Changing a 65-residue minibinder against a bacterial DUF5615 protein

A histidine near the C-terminus was the landmark of this site on the target, a bacterial DUF5615 domain-containing protein. Both helices of the starting minibinder rested against it. Nothing here was measured: the structures and outcomes were all computed.

Target sequence: MASMSDFIVYLDECLDSDKLIALLKREGWAVISPRDVGTLGRSDANHLEFCAQHGYSLLTADPDDFLALHRQWQAQGRKHSGILAVYAERDLSKNMSDHDIVQAIKKLLASGVPIADQFIVLNHWR

Starting binder: SIEEMLEIVEKGKITATEIQVDTAKKARDEGLSKEEDKENDRTADIAVKSWPALLKIEAELKKLL

In silico complex, binder last:
């Protein structure tokens, strides 16, 4: 389930940077950018719907909105391909770097914990 | 019953997710002392580590159906 060939990550607009994309691709993962697929500027709900339709795991630095959507989908019995959430910290020196994000995803994938239909806090996988 | 045990496991997975969210929100929103920060990290670590254990239990229970 957690093989590199099956993991496709979709970037939230605020994380849609050339540097992070390159780091993720270096690991062998398919990376989807809203810029490239024409979803830029759409609502959070629309982004999650798009990801679910295509089997994409959504990586976000706006966790509150996607947590609310995740809970709504659970109540409705709707499934998605995973939400990977990055929380800002009050102590800014503890914020996750692009490298930290990639390493957390690596640890998560190696663990065998399913990503599908889960809201995962990447901060705890550092 | 096996079904009742599976319900308990499912509730455990939901609780583990809630703990992870709550600990992350605390670290984002509150000014934690050094000791509070360590306790918060420990709580999150326990929640993260519980997930593989719950999956193993779930798999064994499903074999008995």
């Amino acid at each position: 389930m957690a093989s590199m060939s099956d993991f496709i990550v979709y970037l939230d607009e605020c994380l849609d940077s050339d540097k992070l994309i390159a780091l993720l691709k270096r690991e062998g993962w398919a990376v989807i950018s809203p810029r490239d697929v024409g979803t830029l500027g759409r609502s959070d709900a629309n982004h999650l719907e798009f990801c679910a339709q295509h089997g994409y795991s959504l990586l976000t630095a706006d966790p509150d909105d996607f947590l609310a959507l995740h809970r709504q989908w659970q109540a409705q019995g709707r499934k998605h391909s995973g939400i990977l959430a990055v929380y800002a910290e009050r102590d800014l020196s503890k914020n996750m770097s692009d490298h930290d994000i990639v390493q957390a995803i690596k640890k998560l994938l190696a663990s065998g914990v399913p990503i599908a239909d889960q809201f995962i806090v990447l901060n705890h996988w550092r | 019953s096996i079904e009742e045990m599976l319900e308990i496991v499912e509730k455990g997975k939901i609780t583990a997710t809630e703990i992870q969210v709550d600990t992350a929100k605390k670290a984002r929103d509150e000014g934690l002392s050094k000791e509070e920060d360590k306790e918060n990290d420990r709580t999150a670590d326990i929640a993260v580590k519980s997930w593989p254990a719950l999956l193993k239990i779930e798999a064994e229970l499903k074999k008995l159906l």

Binder helix 1 ran past that histidine, H124, toward the target's D64 and its Y87–R90 loop, while helix 2 covered the target's W125, V113 and P114. Each variant was made from the template, meaning the best design so far, and compared with it. All changes were in the binder.

L55→F replaced a helix 2 leucine that packed on the target's P114. The variant was predicted to bind more tightly and became the template. The ring reached the target's V113 and Q118 as well, and binder W51 picked up the target's I120. A larger nonpolar side chain probably covered this patch more fully.

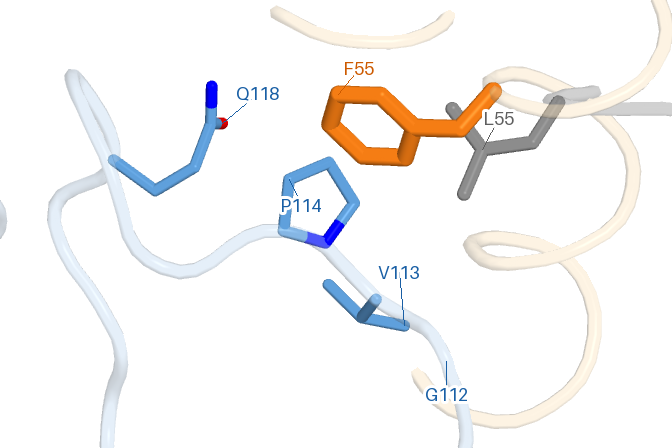
L55→F beside target V113, P114 and Q118, with the old side chain gray, the new one orange and target residues blue. Only one of the repeated predictions is pictured each time, with dashes for its possible hydrogen bonds; the text counts only contacts that most of the models share.

A44→P altered a helix 2 alanine resting on the target's H124. The modelled binding was far weaker. Proline made no steady contact, and binder T23 lost its hydrogen bond to H124, although a few contacts appeared along helix 1. Lacking a backbone NH, proline probably distorted the helix.

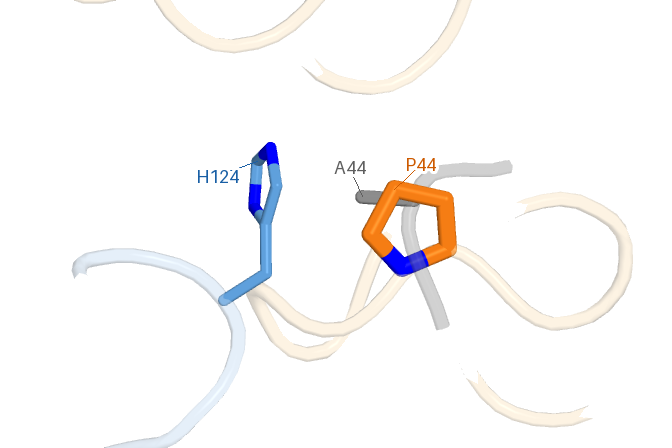
A44→P beside target H124.

K25→W removed a helix 1 lysine lying near the like charge of the target's R71. Predicted affinity stayed about level, so the template kept lysine. Tryptophan hydrogen-bonded to the target's D64 and packed on its L67 and Y87. Why these seemingly useful contacts brought no gain was unclear.

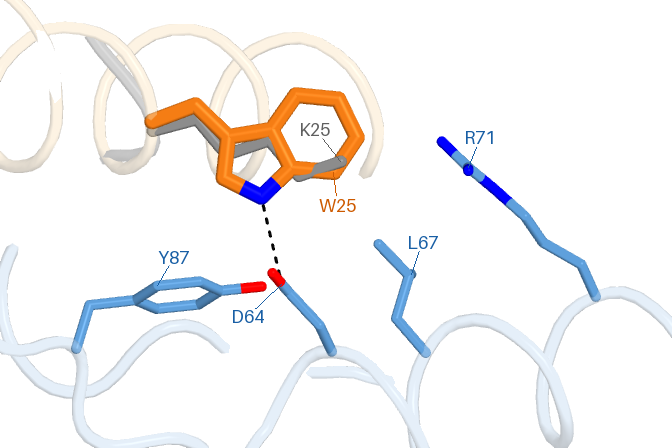
K25→W among target D64, L67, R71 and Y87.

R28→K swapped a helix 1 arginine that formed a salt bridge with the target's D64 and packed on its Y87 and A88. This destabilized the modelled complex. Lysine kept the bridge and A88 but lost Y87, while binder K25 took up contacts with D64 and Y87. Charge alone seemed insufficient, perhaps because arginine's flat guanidinium packed better here.

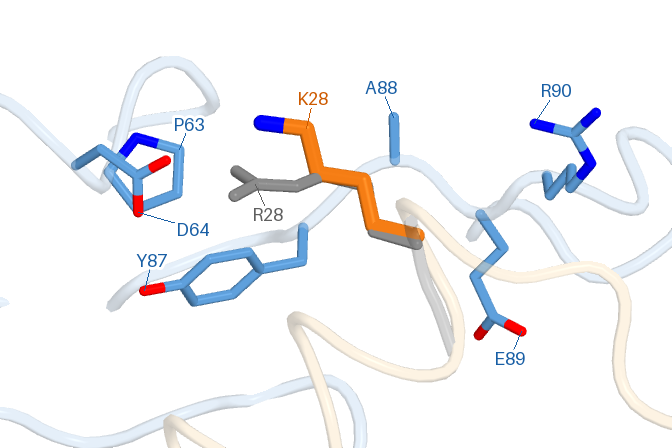
R28→K near target D64, Y87 and A88.

T17→E changed a helix 1 threonine that only grazed the target's Q118 and F119. The prediction was parity, and the change was dropped. Glutamate packed on and hydrogen-bonded to the target's H70, possibly too exposed a contact to compete well with water.

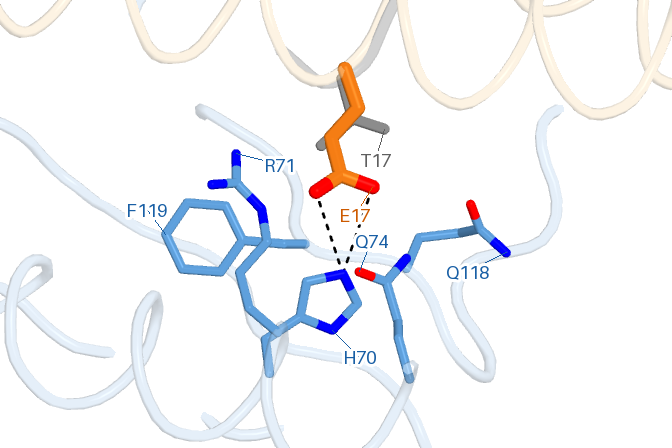
T17→E near target H70, Q118 and F119.

A27→G trimmed a helix 1 alanine whose backbone hydrogen-bonded to that of the target's R90. Computed engagement was essentially unchanged, and alanine stayed. Glycine kept the bond, as expected for a contact that needed no side chain.

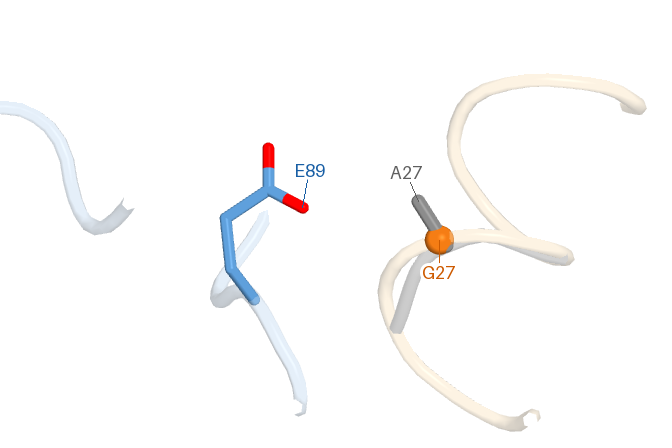
A27→G beside target E89.

R28→T and D29→R came together, replacing the arginine that bridged to the target's D64 and an aspartate whose backbone bonded to the target's R90. This variant was predicted to bind far less tightly. R29 kept the backbone bond and took over the bridge, while T28 only hydrogen-bonded to the target's A88 backbone. Lost packing on Y87 and A88 would fit the lysine result, though neither change was tested alone.

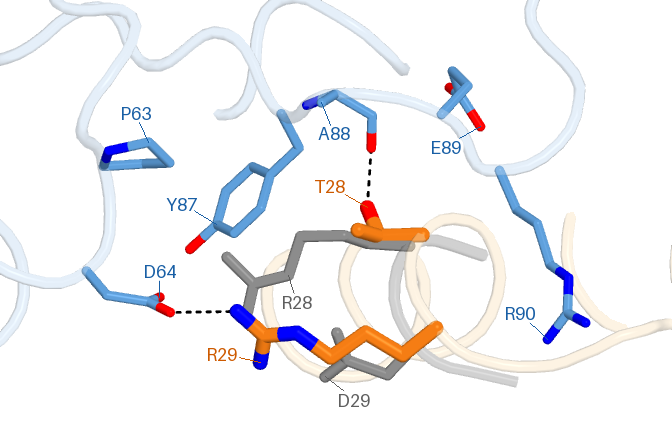
R28→T and D29→R near target D64 and the Y87–R90 loop.

Q20→H and T23→A altered two helix 1 residues that hydrogen-bonded to the target's H124, Q20 through its backbone while packing on H124 and the target's V121. Predicted binding weakened. H20 kept the packing and a hydrogen bond, but A23 scarcely reached H124. Losing the threonine hydroxyl was a plausible cause, though not an isolated one.

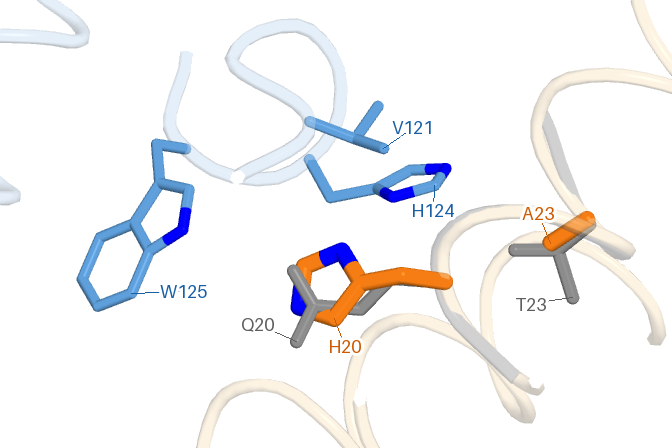
Q20→H and T23→A near target V121, H124 and W125.

W51→Y shrank a helix 2 tryptophan lying on the target's V113, Q118 and I120. Affinity was predicted to hold roughly steady, and the template retained tryptophan. Tyrosine touched only V113, suggesting that the indole's extra reach contributed little.

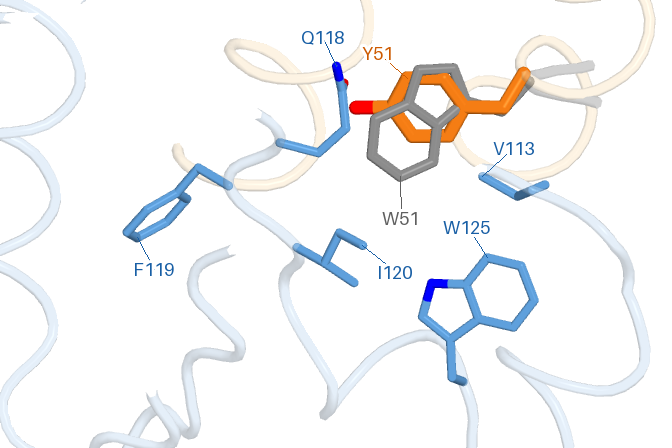
W51→Y near target V113, Q118 and I120.

A27→K and G31→P replaced the alanine bonded to the target's R90 backbone and a loop glycine that just brushed R90. The pair stabilized the modelled complex, and both were carried forward. K27 kept the backbone bond and P31 packed on R90, while binder D37 lost its salt bridge to the target's K94. A stiffer loop or a lysine near the target's acidic E89 might have helped.

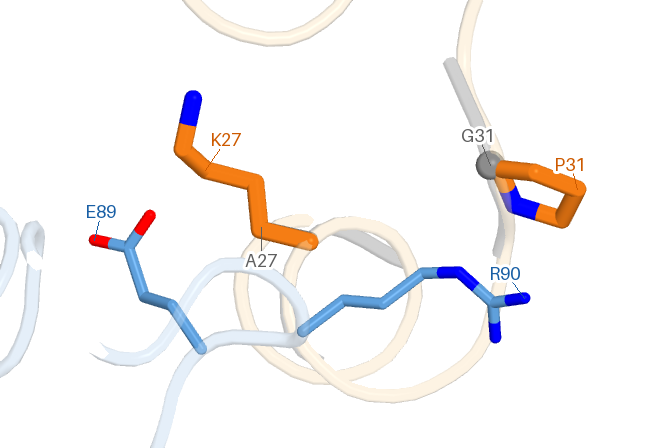
A27→K and G31→P beside target E89 and R90.

Q20→A and P31→E removed the glutamine lying on the target's V121 and H124 and the proline on its R90. The result was a large predicted loss. A20 kept V121 and the backbone bond but no longer packed on H124, binder T23 lost its bond to H124, and E31 hardly met R90. The interface had apparently loosened at both spots.

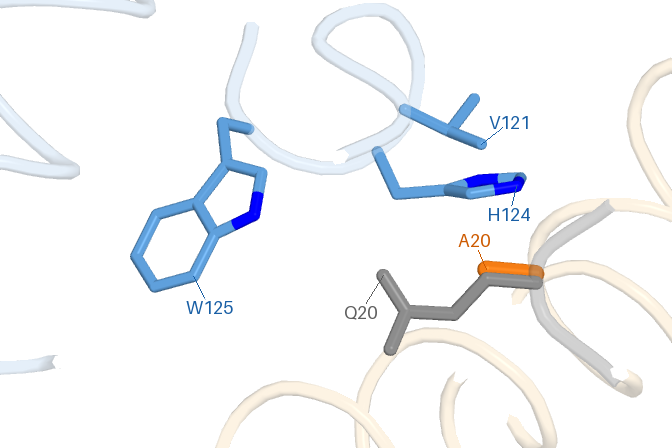
Q20→A near target V121, H124 and W125.

D29→T and F55→W changed an aspartate by then only skimming the target's R90 and the phenylalanine on its V113, P114 and Q118. Computed engagement waned. T29 stayed marginal, and W55 lost V113. The indole may have fitted the patch less well, though threonine could also have strained the end of helix 1.

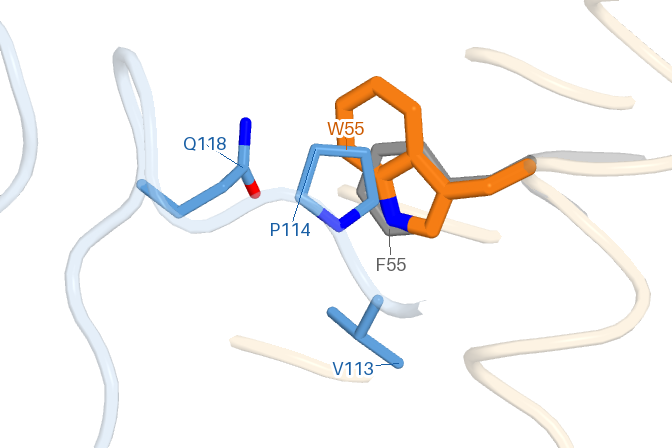
F55→W beside target V113, P114 and Q118.

E18→P and F55→Y replaced a helix 1 glutamate salt-bridged to the target's R71 and the same phenylalanine on the V113 patch. The variant was predicted to bind far less tightly. It could not be placed reliably on the target, so no new contacts could be read. A proline within the helix was the likelier culprit, but tyrosine's hydroxyl could not be excluded.

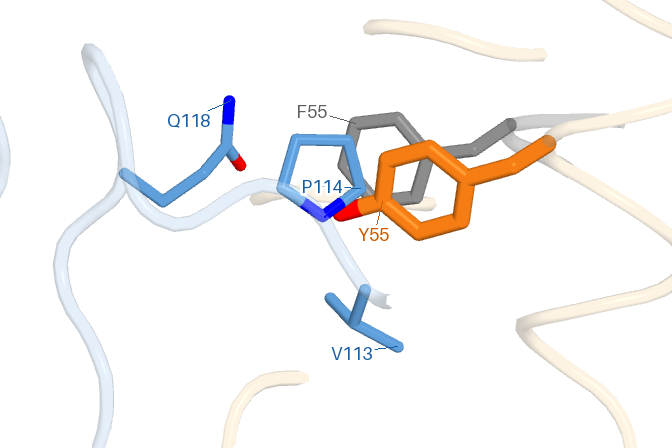
F55→Y near target V113, P114 and Q118, with the variant laid onto the earlier design's pose.

E18→R reversed the charge of the glutamate paired with the target's R71. Modelled binding was about as strong as before, and the change was not kept. Arginine made no lasting contact, so the bridge looked dispensable and its loss an unlikely explanation for the previous result.

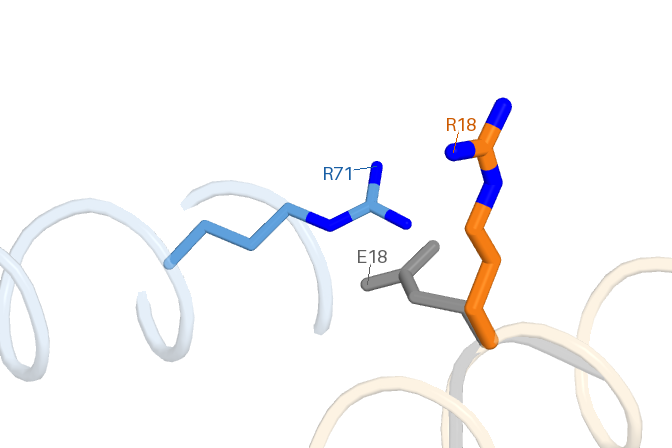
E18→R beside target R71.

P31→E, this time alone, replaced the loop proline packed on the target's R90. The variant was expected to roughly keep the template's affinity, and proline stayed. Glutamate also packed on R90, so proline itself seemed unnecessary. This pointed to Q20→A as the main source of that pair's large loss, probably through reduced packing on the target's H124.

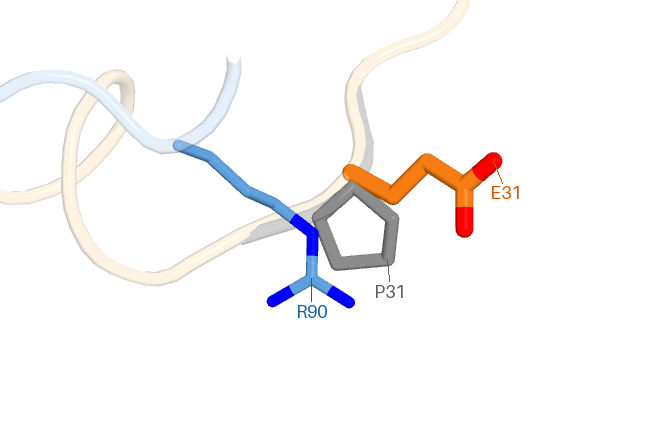
P31→E beside target R90.

P52→I replaced a helix 2 proline touching the target's V113. This stabilized the modelled complex and was kept. Isoleucine held V113 and added the target's W125, although binder Q20 lost its packing on the target's V121. The branched side chain probably filled the space between V113 and W125, and restoring a backbone NH may have steadied the helix.

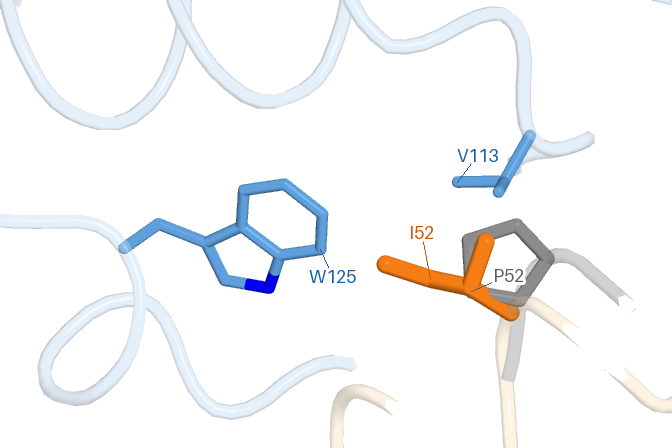
P52→I beside target V113 and W125.

That variant was the best overall. It carried A27→K, G31→P, P52→I and L55→F, had a confidently modelled interface, and was predicted to bind far better than the start.

Final binder: SIEEMLEIVEKGKITATEIQVDTAKKKRDEPLSKEEDKENDRTADIAVKSWIALFKIEAELKKLL

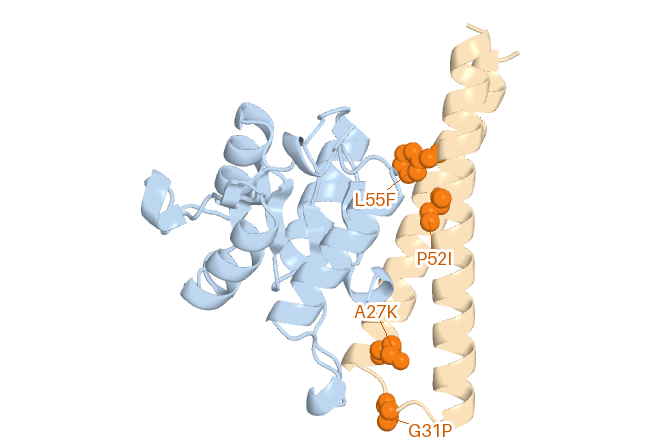
The final complex, with the target pale blue, the binder pale orange and side chains that differ from the start as orange spheres.

Overall, the predictions favored surrounding the target's H124 with binder Q20, a hydrogen-bonding T23, a small A44 and a nonpolar V48. They favored arginine at binder position 28, pairing with the target's D64 while packing on its Y87 and A88. The target's V113, P114 and W125 suited hydrophobic side chains, with isoleucine at 52, phenylalanine at 55 and either tested aromatic at 51. Beside the target's E89 and R90, binder K27 and P31 were favored as a pair, though glutamate served about as well at 31.

The predictions argued against putting proline inside the binder's helices, shortening its side chains at 20 or 23, and replacing its R28, although some of that evidence came from paired changes. Extra contacts at binder positions 17 and 25 brought no predicted gain, and the salt bridge at 18 appeared optional.